The target is a DUF448 domain-containing protein from Arcobacter sp., possibly a single domain of it.

Target sequence: MDLVKKPVRTCINCRGKFHQNNLLRLQCINKQLDVYKGFGRSFYLCDDCVNQDINRLCKSIYRQCKNKADYEKQLKEIIEEWMTK

Starting antibody Fv, with heavy and light chains each numbered sequentially: VH: QVQLQESGAEVMKPGASVKISCKATGYIFDNLIIEWMKQRPGGGLEYIGEILIKSGFTYYNEKFKGKATFTADTSSNTAYMQLSSLTSEDSAVYYCARYKAWPYYWGQGTTLTVSS VL: DIELTQSPATLSVTPGDSVSLSCRASQSVRRFLHWYQQKSHEPPRLLIKYASTLQSGIPSRFSGSGSGTDFTLSINSVETEDFGMYFCGQGYSATPTFGGGTKLEIK

The predicted pose of the binder on its target:
């Protein structure tokens, strides 16, 4: 097994620090929320926060993406897919 | 661990404005978010909106846009809600609440009475 | 907005009775439904989070069940300290909403 751990990153919701491989990685592009596609600015949610109320997570997304586009539906879909893996 | 203290009861005339405060004390983390709720007599609770004290980021329930305005004083960990153009429909108990994880810590409530 | 409808509006019971309170959502809130108790002139107190998880410090006579749109708060053997208002609230939308409440009163 790899002895070197992944970089440590901050969850945008709780501000906790976690190894990158334990985090849901997201991005906002053109007012669309999606899982990270391999380029551009990204941000993270930890496992504990992914299980919290959507109302709280939505506000973290609005703050991070600096707009209040309709991310609620996209966030719910992304989390549902993440939780089934 | 964290306590929320709201300002005292208010009696106001229609058309006036009022500013309610919510001071957080105790051990406080960087992301202090204060939520505001309205409860009319015999009615359920209504979410008004919230403010992240440190950044001033706000989110409002659409129903309360134009009625409520949030501000904060980071140095005193105090959130404020101003209610404008008061009518009798604004007579209620107003709670502030702190979200940390999913448990809510609630203030004692501020009773607002709007009467002629 | 997701509307929460609580029933009955009032429950009159004798201490020792077991009761169930209903909360029905206008659309699925999955498990993101919470139960609160509120006594006269007091702020709400969280009882059950995420439909069925008992909040620390809450007596085990309280329990919650359900998912999606149909939720139940149960109190096994009501005690005198349990009389008051009970609200459900949902956290599945950016604007959380609450039910109108059920008053639990002494018969």
């Amino acid at each position: 097994m790899d002895l070197v751990k992944k970089p440590v990153r901050t969850c945008i919701n709780c501000r906790g620090k976690f190894h990158q491989n334990n985090l849901l990685r997201l991005q906002c592009i053109n007012k669309q929320l999606d899982v990270y596609k391999g380029f551009g600015r990204s941000f993270y949610l930890c496992d504990d926060c992914v299980n919290q109320d959507i109302n709280r997570l939505c506000k973290s997304i609005y703050r991070q993406c600096k707009n209040k586009a309709d991310y609620e539906k996209q966030l719910k879909e992304i989390i549902e897919e993440w939780m089934t893996k | 661990q964290v306590q929320l203290q709201e300002s005292g009861a208010e009696v106001m005339k229609p058309g006036a404005s009022v500013k309610i405060s919510c001071k957080a004390t105790g051990y406080i983390f960087d992301n202090l978010i204060i939520e505001w709720m309205k409860q009319r007599p015999g009615g359920g609770l209504e979410y008004i909106g919230e403010i992240l004290i440190k950044s001033g980021f706000t989110y409002y329930n659409e129903k309360f846009k134009g009625k409520a305005t949030f501000t904060a004083d980071t140095s005193s960990n105090t959130a404020y809600m101003q209610l404008s153009s008061l009518t009798s429909e604004d007579s209620a108990v107003y709670y502030c609440a702190r979200y940390k994880a999913w448990p809510y810590y609630w203030g004692q409530g501020t009773t607002l009475t709007v009467s002629s | 907005d997701i509307e929460l409808t609580q029933s009955p509006a009032t429950l009159s019971v004798t201490p020792g009775d077991s009761v169930s309170l209903s909360c029905r959502a206008s659309q699925s809130v999955r498990r993101f439904l919470h139960w609160y108790q509120q006594k006269s002139h007091e702020p709400p107190r969280l009882l059950i989070k995420y439909a069925s998880t008992l909040q620390s410090g809450i007596p085990s006579r309280f329990s919650g069940s359900g998912s999606g749109t149909d939720f139940t708060l149960s109190i096994n053997s009501v005690e005198t300290e349990d009389f008051g208002m009970y609200f459900c609230g949902q956290g599945y939308s950016a604007t959380p909403t609450f039910g109108g409440g059920t008053k639990l009163e002494i018969k």

All structures and outcomes below are computed predictions, unverified by experiment.

## Mutant 1: heavy Y99R

The heavy Y99R form of the binder is predicted to grip the target far less tightly than the starting design, which remains the incumbent. In CDR-H3, Tyr99 hydrogen-bonds to target Gln52 and packs against target Arg56. The mutant has no reliable pose, so repulsion between the two arginines is only a plausible explanation.

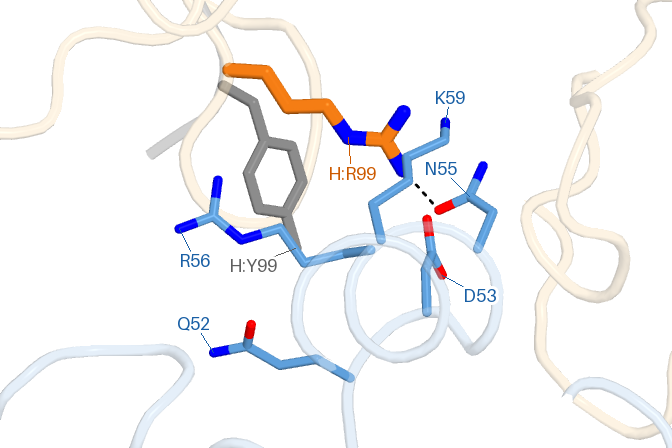
Heavy Y99R with target Gln52, Asp53, Asn55, Arg56 and Lys59, showing the old side chain in gray, the new in orange and the target's residues in blue. In every panel, a dashed line is a polar contact in that particular model; the text counts only contacts that most of the models share.

## Mutant 2: heavy Y99K

Against the target, heavy Y99K makes for a much worse predicted binder. The pose changes, and lysine lies near target Arg56 and Lys59 without the tyrosine's contacts. Both cations probably suffer from replacing an aromatic ring beside a positive patch.

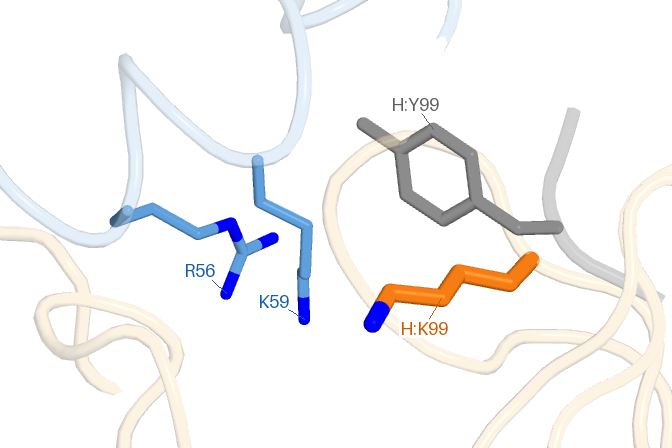
Heavy Y99K with target Arg56 and Lys59, the old binder overlaid on the new pose.

## Mutant 3: heavy I33D and S55D

Probably, heavy I33D and S55D together leave the binder holding the target more tightly. In CDR-H1, Ile33 packs against target Arg56, whereas Asp33 forms a salt bridge with it. In CDR-H2, position 55 only grazes target Arg63, before and after. Acids should suit this basic surface, though the credit cannot be divided. This mutant becomes the incumbent.

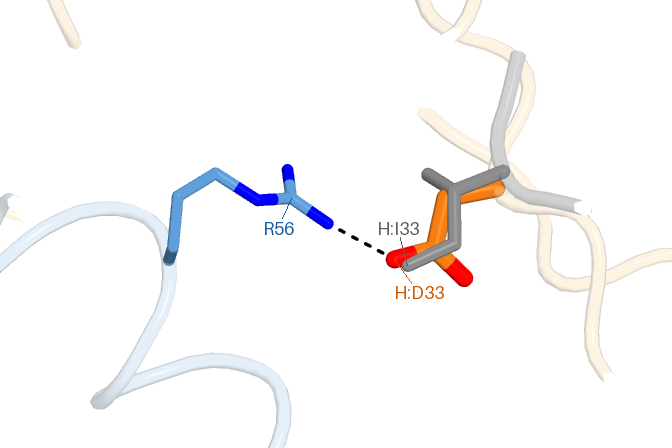
Heavy I33D with target Arg56.

## Mutant 4: light A94M

With light A94M, the binder is expected to bind much less strongly. In CDR-L3, Ala94 rests on target Cys58, and its backbone hydrogen-bonds to target Lys59 and Glu72. Methionine adds packing against target Tyr62 and Glu72 but gives up the Lys59 bond. Some contacts appear elsewhere, while light Tyr92 loses its backbone bond to target Lys76 and light Pro96 leaves target Asn55. The extra bulk may unseat the loop.

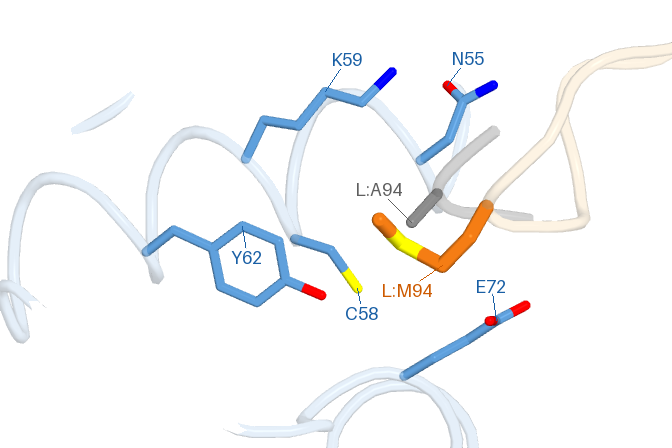
Light A94M with target Asn55, Cys58, Lys59, Tyr62 and Glu72.

## Mutant 5: light R31K and A94E

The computed effect of light R31K and A94E on binding is negative. In CDR-L1, Arg31 hydrogen-bonds to the side chain and backbone of target Asn51, which lysine hardly reaches. Light Glu94 keeps alanine's contacts and adds a hydrogen bond to target Tyr62, but sits near the like charges of target Asp70 and Glu72. Heavy Tyr47 also loses its bond to target Lys59. Either substitution could be responsible.

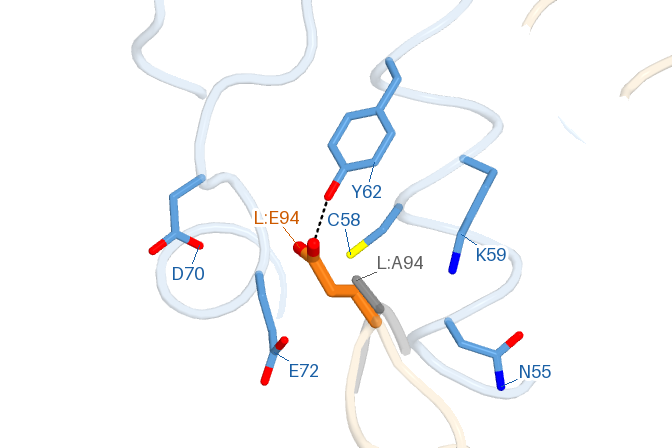
Light A94E with target Asn55, Cys58, Lys59, Tyr62, Asp70 and Glu72.

## Mutant 6: heavy W102Y

The heavy W102Y form is predicted to grip the target far less tightly. Either ring at this CDR-H3 position only brushes target Asp53, so direct contacts do not explain the result. Heavy Tyr99 gains contact with target Asn55, while heavy Glu35 loses its salt bridge to target Arg56. Tryptophan may support the shape of the binding site.

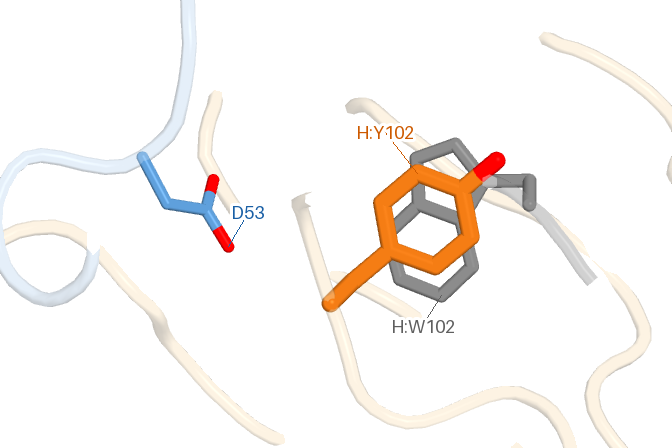
Heavy W102Y with target Asp53, the old binder overlaid on the new pose.

## Mutant 7: light G91S and S93P

Light G91S and S93P make for a much worse predicted binder, with no dependable pose. In the incumbent's CDR-L3, Gly91 makes backbone-to-backbone hydrogen bonds with target Ile54 and Asn55, while Ser93 has only marginal contacts. Adding a side chain at 91 or a rigid proline at 93 could disrupt that pairing.

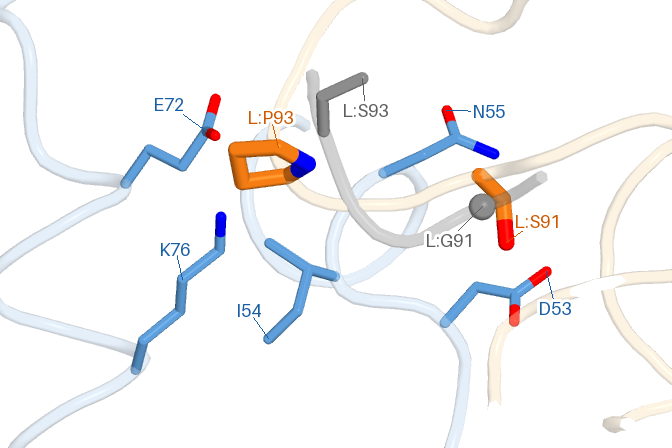
Light G91S and S93P with target Asp53, Ile54, Asn55, Lys76 and Glu72, the mutant overlaid on the incumbent's pose.

## Mutant 8: heavy L52G

Heavy L52G probably leaves the binder holding the target more tightly. In CDR-H2, Leu52 packs against target Arg63. Glycine gives up that packing, but heavy Asp33 gains a salt bridge to Arg63, and light Phe32 settles against target Asn51. Removing the leucine seems to let the arginine reach an acidic partner. This mutant is the new incumbent.

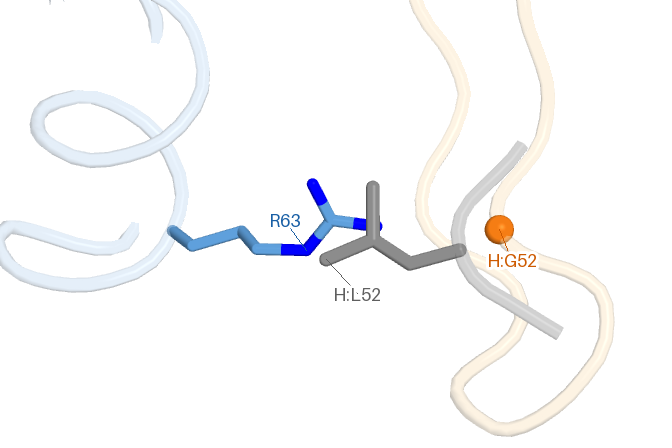
Heavy L52G with target Arg63.

## Mutant 9: light R31K

Given light R31K alone, the binder is expected to bind about as strongly, and the incumbent keeps arginine. The hydrogen bonds to target Asn51 disappear again, while heavy Glu35 gains one to target Asn55. This points to light A94E as the liability in mutant 5, although the background has since changed.

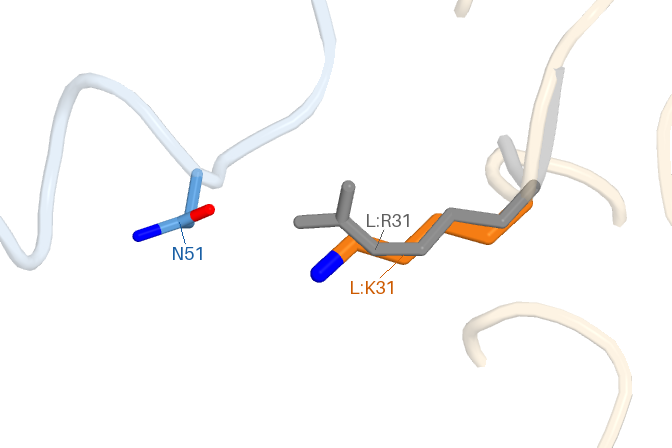
Light R31K with target Asn51.

## Mutant 10: heavy Y99F and light Y92S

The modelled effect of heavy Y99F and light Y92S on binding is strongly negative. Heavy Tyr99 now hydrogen-bonds to target Asp53; phenylalanine lacks the hydroxyl for this and also loses most of the packing on target Arg56. Light Tyr92, in CDR-L3, packs against target Ile54 and Lys76 and hydrogen-bonds to target Glu80 and, through a backbone bond, to Lys76. Serine trades all this for one backbone pairing with Asp53. Either loss may matter.

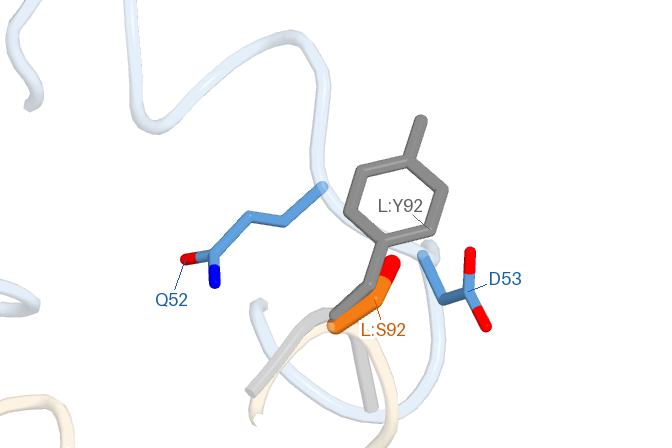
Light Y92S with target Gln52 and Asp53, the old binder overlaid on the new pose.

## Mutant 11: heavy D55T

The heavy D55T form is predicted to grip the target less tightly. In this incumbent, Asp55 forms a salt bridge with target Arg63, which neutral threonine scarcely contacts. Light Phe32 also slips off target Asn51. The charge at heavy 55 appears useful in its own right.

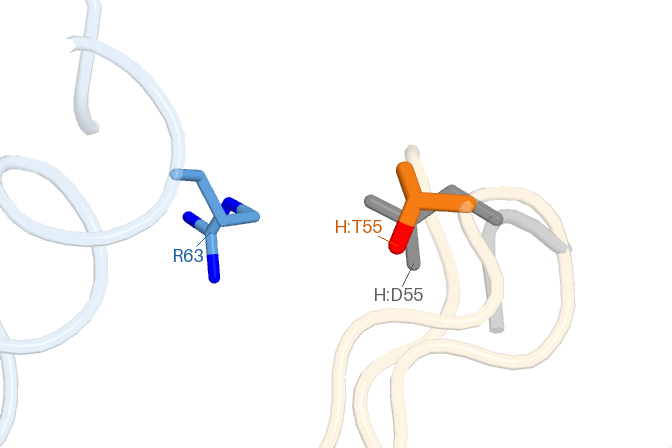
Heavy D55T with target Arg63.

## Mutant 12: heavy F29D

Against the target, heavy F29D makes for an essentially unchanged predicted binder and is not kept. Neither residue at this CDR-H1 position makes lasting contact with the target. An added acid apparently needs a partner within reach to help.

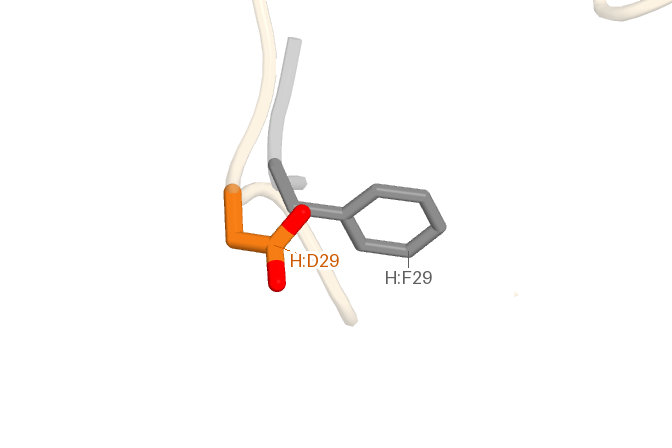
Heavy F29D, with no target residue close enough to draw.

## Mutant 13: heavy Y99K and light P96F

Probably, heavy Y99K and light P96F leave the binder holding the target far less tightly. Heavy Lys99 again lies near target Arg56 and Lys59. In CDR-L3, Pro96 packs against target Asn55, but phenylalanine finds no stable contact. Heavy Phe57 leaves target Lys68, and light Arg31 releases target Asn51. Since Y99K alone fares badly in mutant 2, the role of P96F is unresolved.

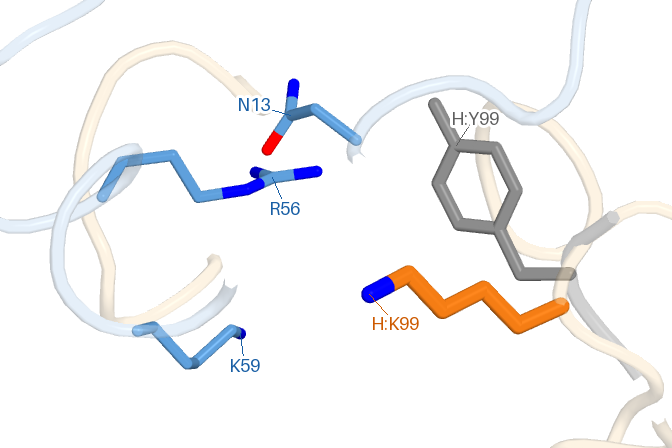
Heavy Y99K with target Asn13, Arg56 and Lys59, the old binder overlaid on the new pose.

## Mutant 14: heavy E35Y

With heavy E35Y, the binder is expected to bind about as strongly, so the incumbent stands. This CDR-H1 position exchanges a salt bridge to target Arg56 for a hydrogen bond to target Asn55. The new bond may compensate, and heavy Asp33 and Glu50 still pair with Arg56. The loss of this bridge is therefore unlikely to explain mutant 6 by itself.

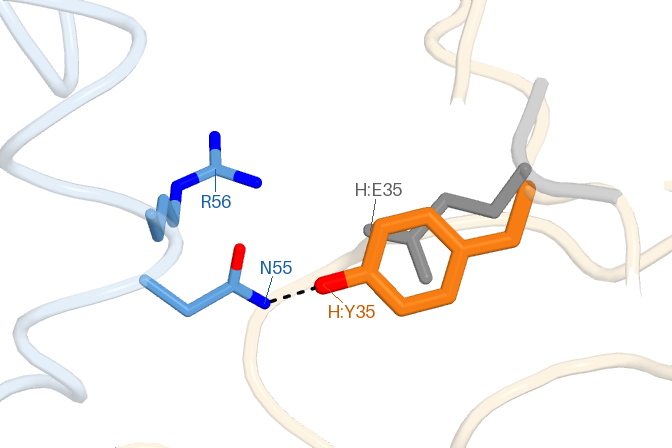
Heavy E35Y with target Asn55 and Arg56.

## Mutant 15: light Y92R

The computed effect of light Y92R on binding is strongly negative. Arginine abandons the tyrosine's contacts with target Ile54, Lys76 and Glu80, instead bonding to the backbone of target Asn51 and packing against target Gln52. Heavy Phe57 loses target Lys68, and light Arg31 loses its bond to the Asn51 backbone. As with serine, the replacement seems unable to fill the ring's place.

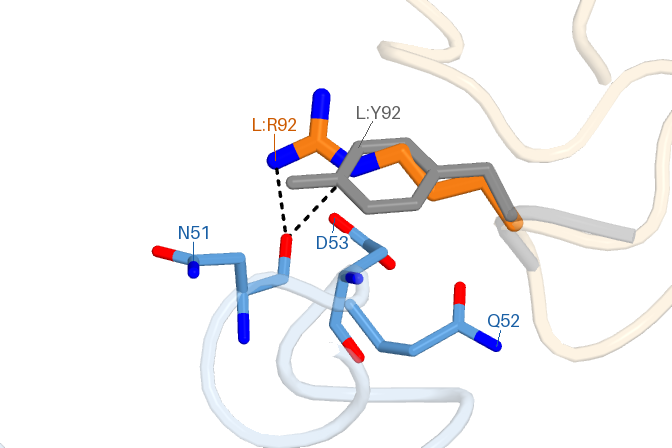
Light Y92R with target Asn51, Gln52 and Asp53, the old binder overlaid on the new pose.

## Mutant 16: heavy F57I

The heavy F57I form is predicted to grip the target far less tightly. In CDR-H2, Phe57 packs against target Lys59, Tyr62, Arg63 and Lys68, whereas isoleucine retains only Arg63. A broad aromatic face probably suits this cluster of a ring and long cationic side chains better than a branched aliphatic group does.

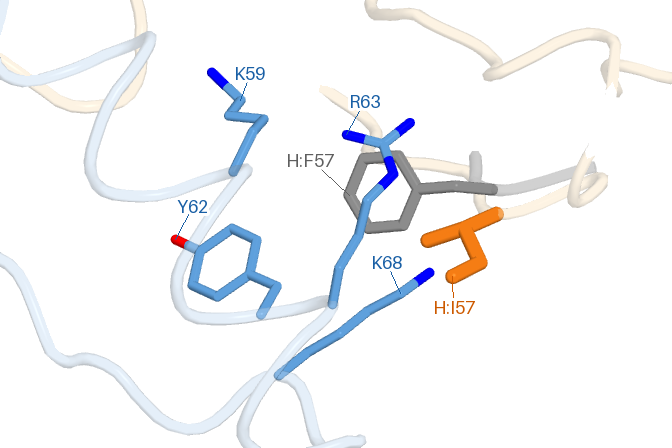
Heavy F57I with target Lys59, Tyr62, Arg63 and Lys68.

## What the target wants

The best design is mutant 8, which carries heavy I33D, L52G and S55D. It has a confidently modelled interface and is predicted to bind far better than the start.

Final sequence: VH: QVQLQESGAEVMKPGASVKISCKATGYIFDNLDIEWMKQRPGGGLEYIGEIGIKDGFTYYNEKFKGKATFTADTSSNTAYMQLSSLTSEDSAVYYCARYKAWPYYWGQGTTLTVSS VL: DIELTQSPATLSVTPGDSVSLSCRASQSVRRFLHWYQQKSHEPPRLLIKYASTLQSGIPSRFSGSGSGTDFTLSINSVETEDFGMYFCGQGYSATPTFGGGTKLEIK

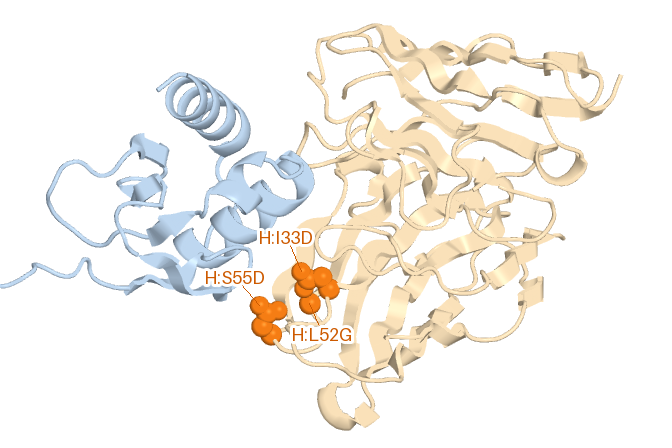
The final complex, with the target in pale blue, the binder in pale orange and side chains that differ from the start as orange spheres.

The predictions favor acids facing target Arg56, Lys59 and Arg63: heavy Asp33 and Asp55, alongside the original Glu50, with glycine at heavy 52 apparently making room. They also favor keeping heavy Phe57 against the cluster around target Tyr62, heavy Tyr99 by target Asp53 and Arg56, and light Tyr92 against target Ile54 and Lys76. Heavy Trp102 is preferred over tyrosine despite its slight contact.

In CDR-L3, where backbone bonds carry much of the interface, the predictions favor small light Ala94 and, less certainly, Gly91 and Ser93. Light R31K, heavy F29D and heavy E35Y are tolerated without gain. The changes to avoid are a positive charge at heavy 99, loss of the acid at heavy 55, replacement of the key aromatic rings, and bulk or probably negative charge at light 94.